# Shaping a minibinder for a Pseudomonas NIPSNAP protein

The binder covered a helical face and an adjoining strand of its target, a NIPSNAP domain-containing protein from Pseudomonas. This surface was largely nonpolar, with charges at its margins.

Target sequence: MITCHVKYVIDPYQLAEFEAYSKAWIGIVQRLGGTHHGYFLPSEGASNIAYCLFSFSSLAEYERYRQAALSDPQSTALVASVVEKKFILSYERSFMRPLLS

Starting binder: GVTEKDVESMNQRELVITLYKLILELQKMIKDGASAGDVKKVNKVYKKALRLLKAMPNDGVIPPQMLEDAIEIFNVSEKAFDKAIKEIEAAEQ

Predicted complex (target, then binder):
């Protein structure tokens, strides 16, 4: 089991755009074989930091997901919107070993 | 549409946006059964835009991770379009 952790630096004036992006990505990850654990949006504290977590059974399964996502028209349209509207200013992906029990 | 001449004057951000739009156009053309000749014309513009993007130094407008992820998408799509064109040509024989 491997968990992908993504930290986003977002534009706090474009939270609605980030929410729509995040909802669409939950669906894409699930369709492409992943388990999405959700997006975690600003509430108290920093207004411009968000996280998401999603998992695969192995790095090999993550790589299959990534190859499929790279050519997926819905994912392509979403990442194009980020470059056009700049609601995500940067992000960092990390791969983690989950400890769930 | 976007021509080879148009992409010669684009900055890094414009090339990235244009490459995404060309991917969506090429995917739609292939899905809709466009001829190999029509697909090749658009693919030629795509390949030129990608070469220009890769030759550019990063100007700092697009965060490095986003640019790396975009180029990965563009490389995967380039191979897919080359394969699709060959398959369409074979079917046209």

Binder helix 2 lay along the target from S71 to K86, while helix 4 met target R66, L70, Y91 and R93. All structures and effects were computed, not measured by experiment. Each mutant was made from, and compared with, the best design so far, called the reference. Mutations always refer to the binder.

## Mutant 1

Y20->L with I73->W left predicted affinity about the same. Leucine covered target T76, V79 and A80, as tyrosine had. Tryptophan widened the packing around target L70 and added hydrogen bonds, but these extra contacts brought no net benefit.

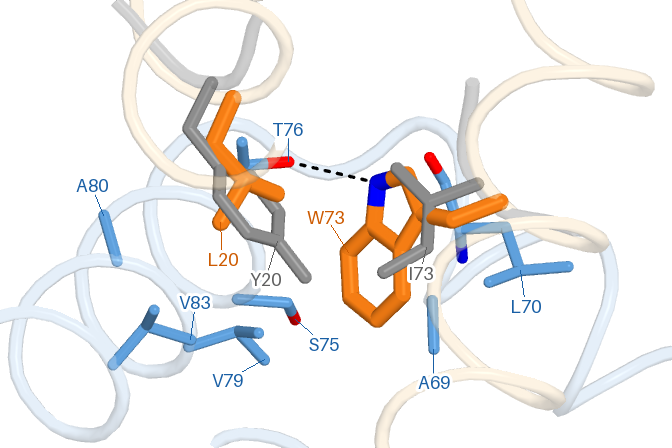
I73->W and Y20->L near target L70, T76, V79 and A80, with old side chains gray, new ones orange and target residues blue. Each close-up shows one of several predicted models, with close polar atoms joined by dashes; the description keeps to bonds found in a majority of the models.

## Mutant 2

Grafting E72->L and V76->H onto the reference left its modelled grip essentially unchanged. Leucine gave up the salt bridge to target R66, while histidine rested on target L70 as valine had. That bridge seemed dispensable here.

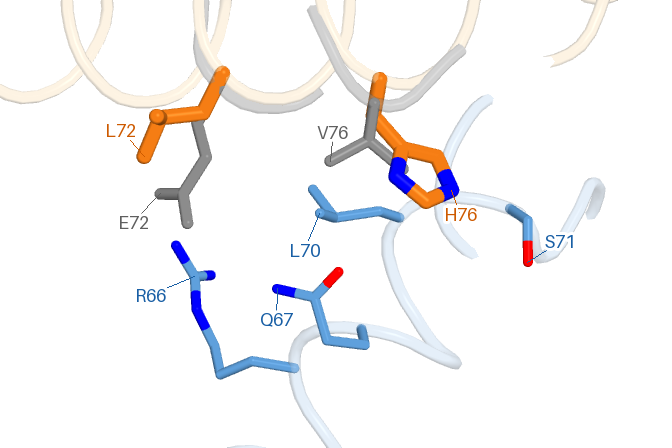
V76->H and E72->L beside target R66, Q67, L70 and S71.

## Mutant 3

Predicted binding after R13->Q, I17->L and Y20->L improved greatly. Glutamine replaced a positive charge near target K86 with a hydrogen bond, plausibly easing repulsion. L17 additionally reached target A80 and L20 kept tyrosine's partners, although binder K21 lost its salt bridge to target E84. The three mutations were carried forward together, their separate shares unknown.

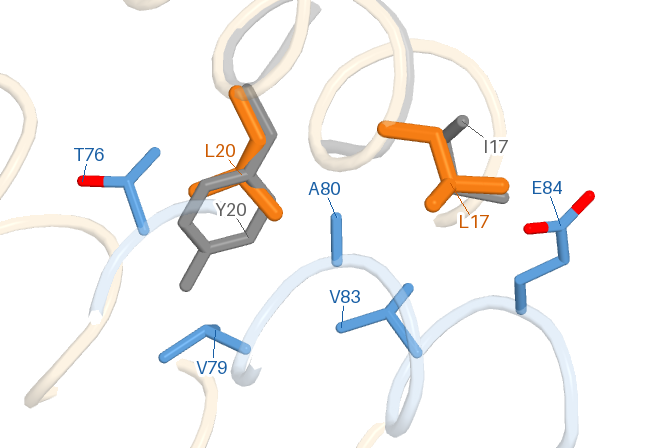
Y20->L and I17->L against target T76, V79, A80, V83 and E84.

## Mutant 4

With I62->L and Q65->E engineered in, the binder became a tighter predicted partner. Position 62 still only grazed target V83. E65 added packing on target S90 and hydrogen bonds involving the backbone at target Y91, which may have anchored helix 4 to the strand. This mutant became the reference.

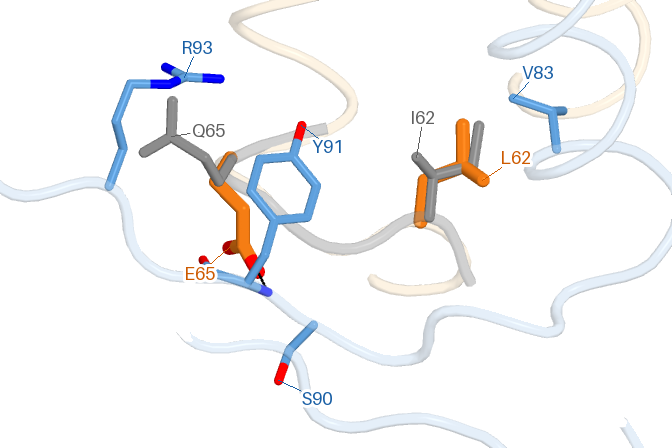
Q65->E and I62->L with target V83, S90, Y91 and R93.

## Mutant 5

Q27->M, L62->A and E65->A lowered predicted affinity sharply. Methionine lost the hydrogen bond to the backbone of target S71, A62 made no stable contact, and A65 lost the bonds to target Y91. Releasing polar anchors at both ends of the site was a likely cause.

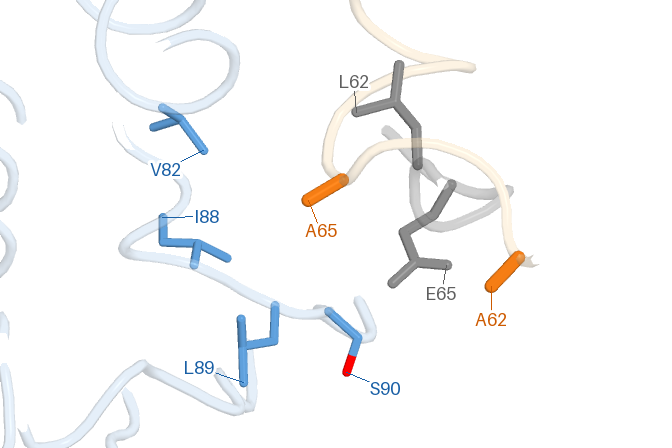
E65->A and L62->A near target V82, I88, L89 and S90, with the old binder laid onto the new pose.

## Mutant 6

Adding K28->Q and P63->S made little difference to the computed grip. Position 28 had no lasting contact in either form. Serine settled against target S90, which proline had only brushed, but the reference was retained.

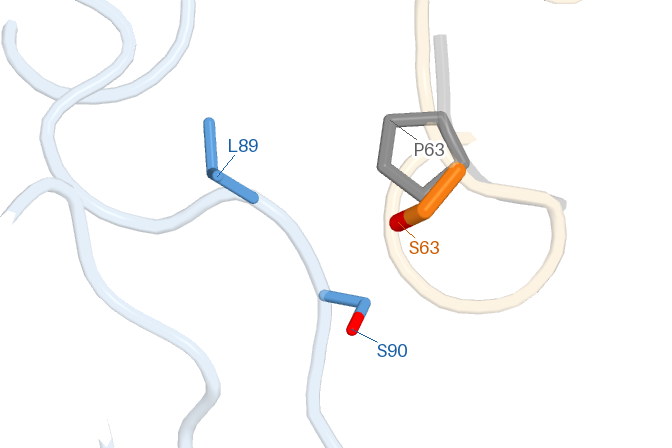
P63->S beside target L89 and S90.

## Mutant 7

Expected binding after N11->E, Q13->K, L17->I and P63->A was about unchanged. K13 lost the hydrogen bond to target K86, and I17 lost target A80. Possibly in compensation, A63 met target S90 and binder K21 regained its salt bridge. Position 11 stayed off the interface.

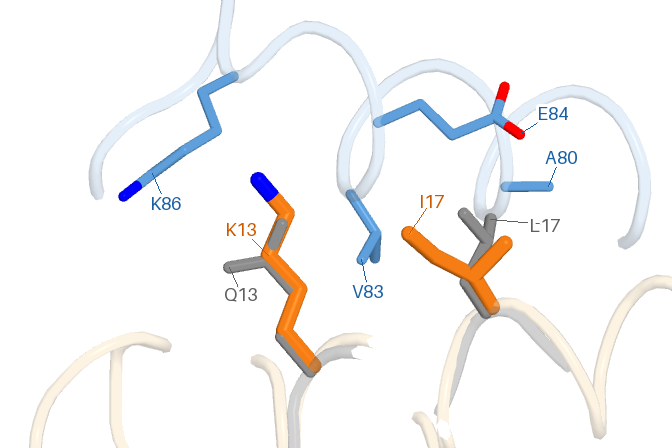
L17->I and Q13->K near target A80, V83, E84 and K86.

## Mutant 8

Given Q27->I and V76->A, the binder was predicted to be a looser partner. Alanine still touched target L70 and isoleucine target P73, but a hydrocarbon side chain could not hydrogen-bond to target S71. Binder E65 also lost a bond to target Y91, and either loss may have contributed.

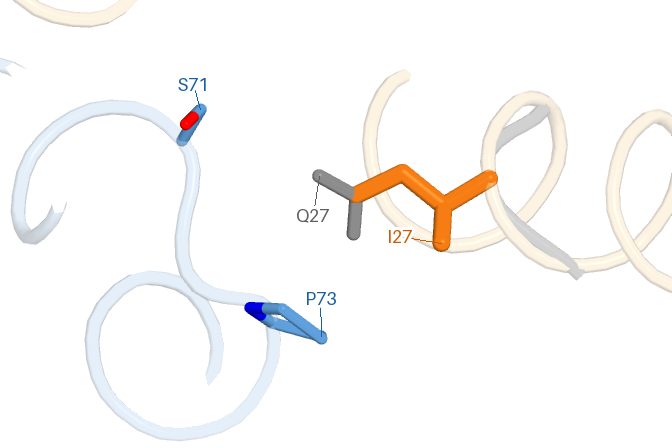
Q27->I beside target S71 and P73.

## Mutant 9

Together, I23->T, L26->I, P63->S and F74->I raised predicted affinity. T23 stayed on target T76, S63 met target S90, and binder L62 and M66 closed onto target V83. Positions 26 and 74 lacked stable target contacts. Since P63->S had brought no gain in mutant 6, altered packing within the binder may have helped. All four mutations entered the reference.

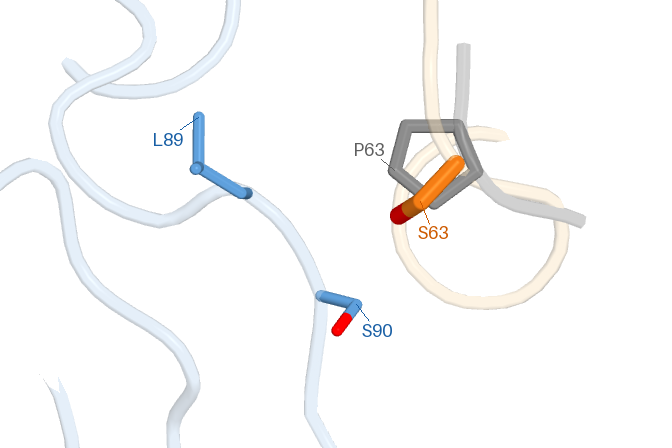
P63->S with target L89 and S90.

## Mutant 10

Grafting L17->Q, L20->Q and Q27->R onto the reference greatly loosened its modelled grip. Q17 traded target A80 and E84 for V83, Q20 lost target T76 and V79, and R27 lost the bond to target S71. Binder T23 and L24 also left target T76. Polar amides probably suited this nonpolar stretch poorly.

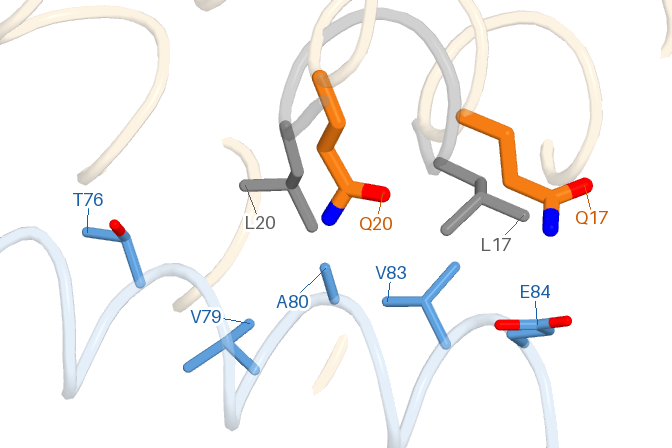
L20->Q and L17->Q against target T76, V79, A80, V83 and E84.

## Mutant 11

Predicted binding after Q13->F, L17->A, L24->V and I73->E was much reduced. No reliable arrangement of the complex emerged, so new contacts could not be read. Shortening two interface leucines and placing a charge where I73 had met target L70 and V79 were plausible liabilities.

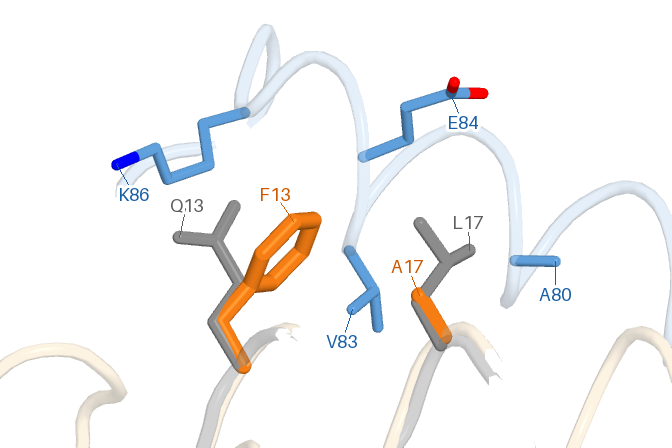
Q13->F and L17->A near target A80, V83, E84 and K86, with the mutant laid onto the earlier design's pose.

## Mutant 12

With Q27->H, E65->W, E72->I and I73->N built in, the binder made a far looser predicted partner. Histidine preserved the bond to target S71. Tryptophan spread along the strand, bonding to target L89 instead of Y91, and binder M66 lost its contact with Y91. I72 forfeited the salt bridge to target R66, while N73 exchanged nonpolar contacts for hydrogen bonds. The disturbed strand contact was one possible cause.

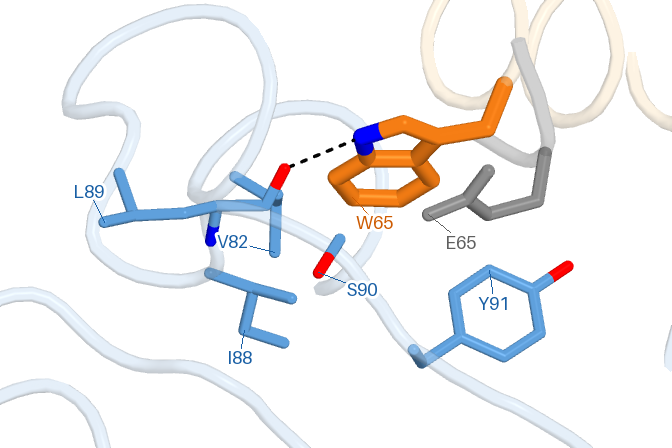
E65->W beside target I88, L89, S90 and Y91.

## Mutant 13

Q13->R, L17->I, E65->Q and I73->Q lowered computed affinity. R13 added a bond to the backbone of target E84, and Q73 bonded to target L70, S75 and T76. These gains apparently failed to offset I17 leaving target A80 and Q65 losing the bonds to target Y91.

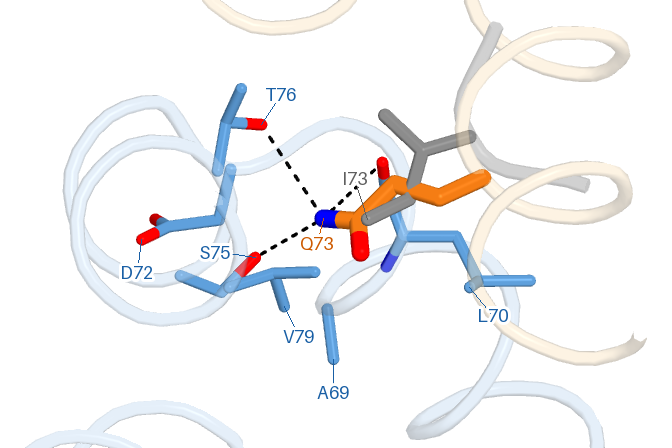
I73->Q among target L70, S75, T76 and V79.

## Mutant 14

Introducing Q27->L and E65->K severely weakened the expected grip. The binder could not be placed with confidence. Leucine could not supply glutamine's hydrogen bond to target S71, and lysine reversed the charge beside the strand carrying target R93, so either might have been responsible.

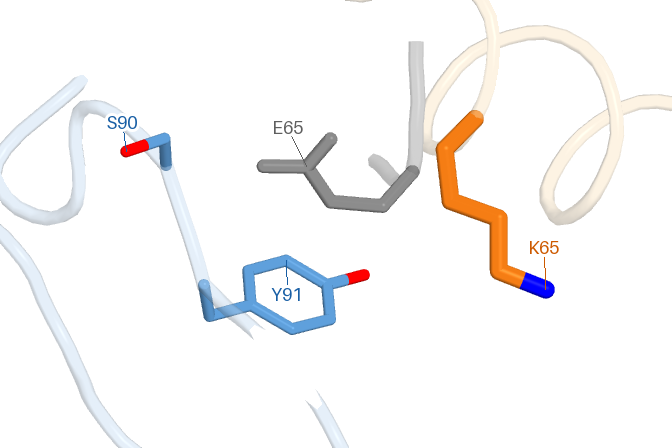
E65->K near target S90 and Y91, with the mutant laid onto the earlier design's pose.

## Mutant 15

Modelled binding after Q13->R, E65->Q, I73->R and A80->K stayed roughly level. Q65 again lost the bonds to target Y91. However, R13 bonded to target E84, R73 to target A69, L70, S75 and T76, and binder K80 to target S71, perhaps balancing the loss.

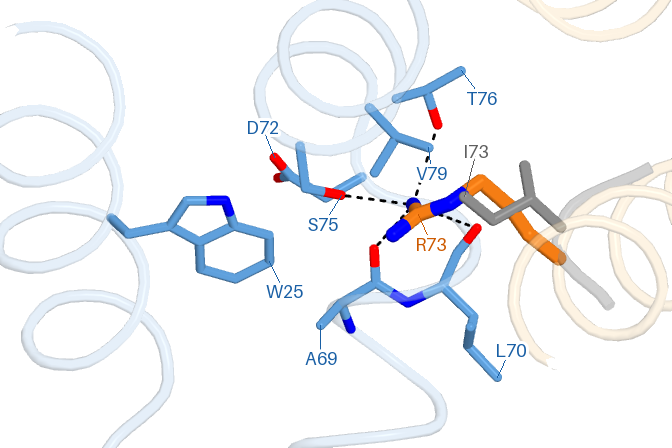
I73->R among target A69, L70, S75 and T76.

## Mutant 16

Carrying Q13->R and T23->I, the binder was predicted to be a comparable partner. Isoleucine rested on target T76 as threonine had, and arginine bonded to the backbone of target V83 and E84. Arginine's return was tolerated, which cautioned against crediting mutant 3 to charge relief alone.

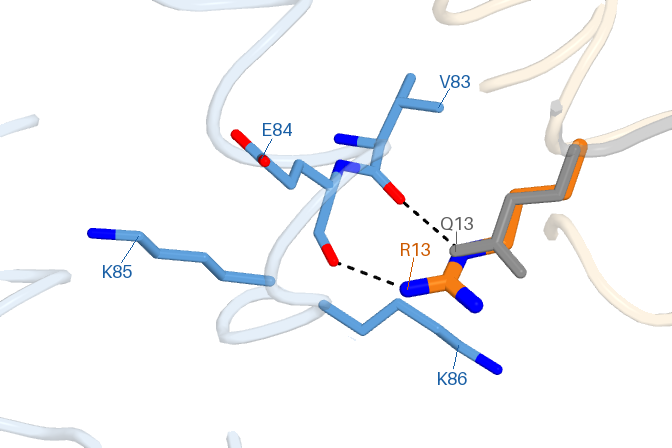
Q13->R beside target V83, E84, K85 and K86.

## Mutant 17

L17->I, E65->Q and I73->R lowered predicted affinity. R73 formed its hydrogen bonds again, but I17 lost target A80, and both Q65 and binder S63 lost target S90. As in mutant 13, weakening positions 17 and 65 together seemed costly.

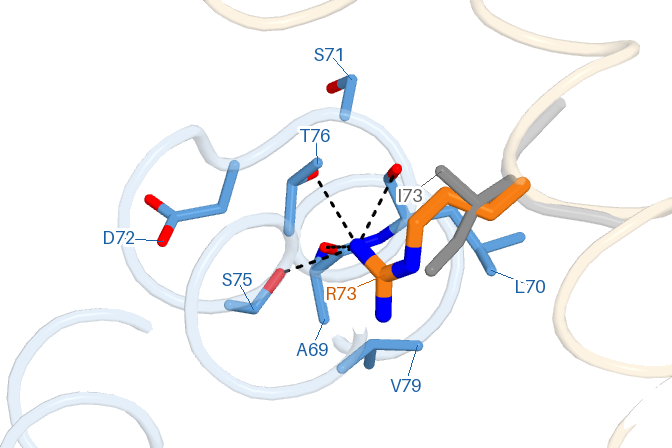
I73->R near target A69, L70, S75, T76 and V79.

## What the target wants from a binder

Mutant 9 was the best design, with far better predicted binding than the start. It carried R13->Q, I17->L, Y20->L, I23->T, L26->I, I62->L, P63->S, Q65->E and F74->I.

Final binder: GVTEKDVESMNQQELVLTLLKLTLEIQKMIKDGASAGDVKKVNKVYKKALRLLKAMPNDGVLSPEMLEDAIEIINVSEKAFDKAIKEIEAAEQ

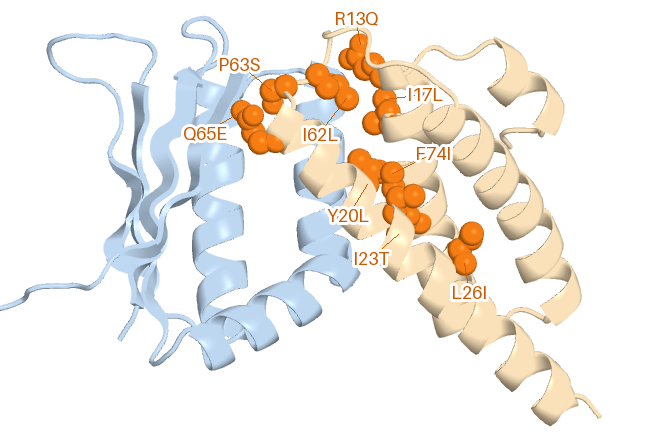
The final complex, with the target pale blue, the binder pale orange and side chains that differ from the start as orange spheres.

The predictions favored a nonpolar center, with binder leucines 17, 20 and 24 over target T76 to A80, binder V16, L62 and M66 around target V83, and binder I73 on target L70 and V79. At the edges they favored polar anchors: binder Q27 bonded to the backbone of target S71, and E65 to that of target Y91. Binder D69, never varied, paired with target R66 and R93.

Designs fared worse when they combined polar or shortened replacements for the central leucines, removed the hydrogen bond at position 27, or put alanine, tryptophan or lysine at 65. Extra hydrogen bonds at 73 never accompanied a net gain. Because every mutant carried several mutations, these preferences remained inferences from combinations.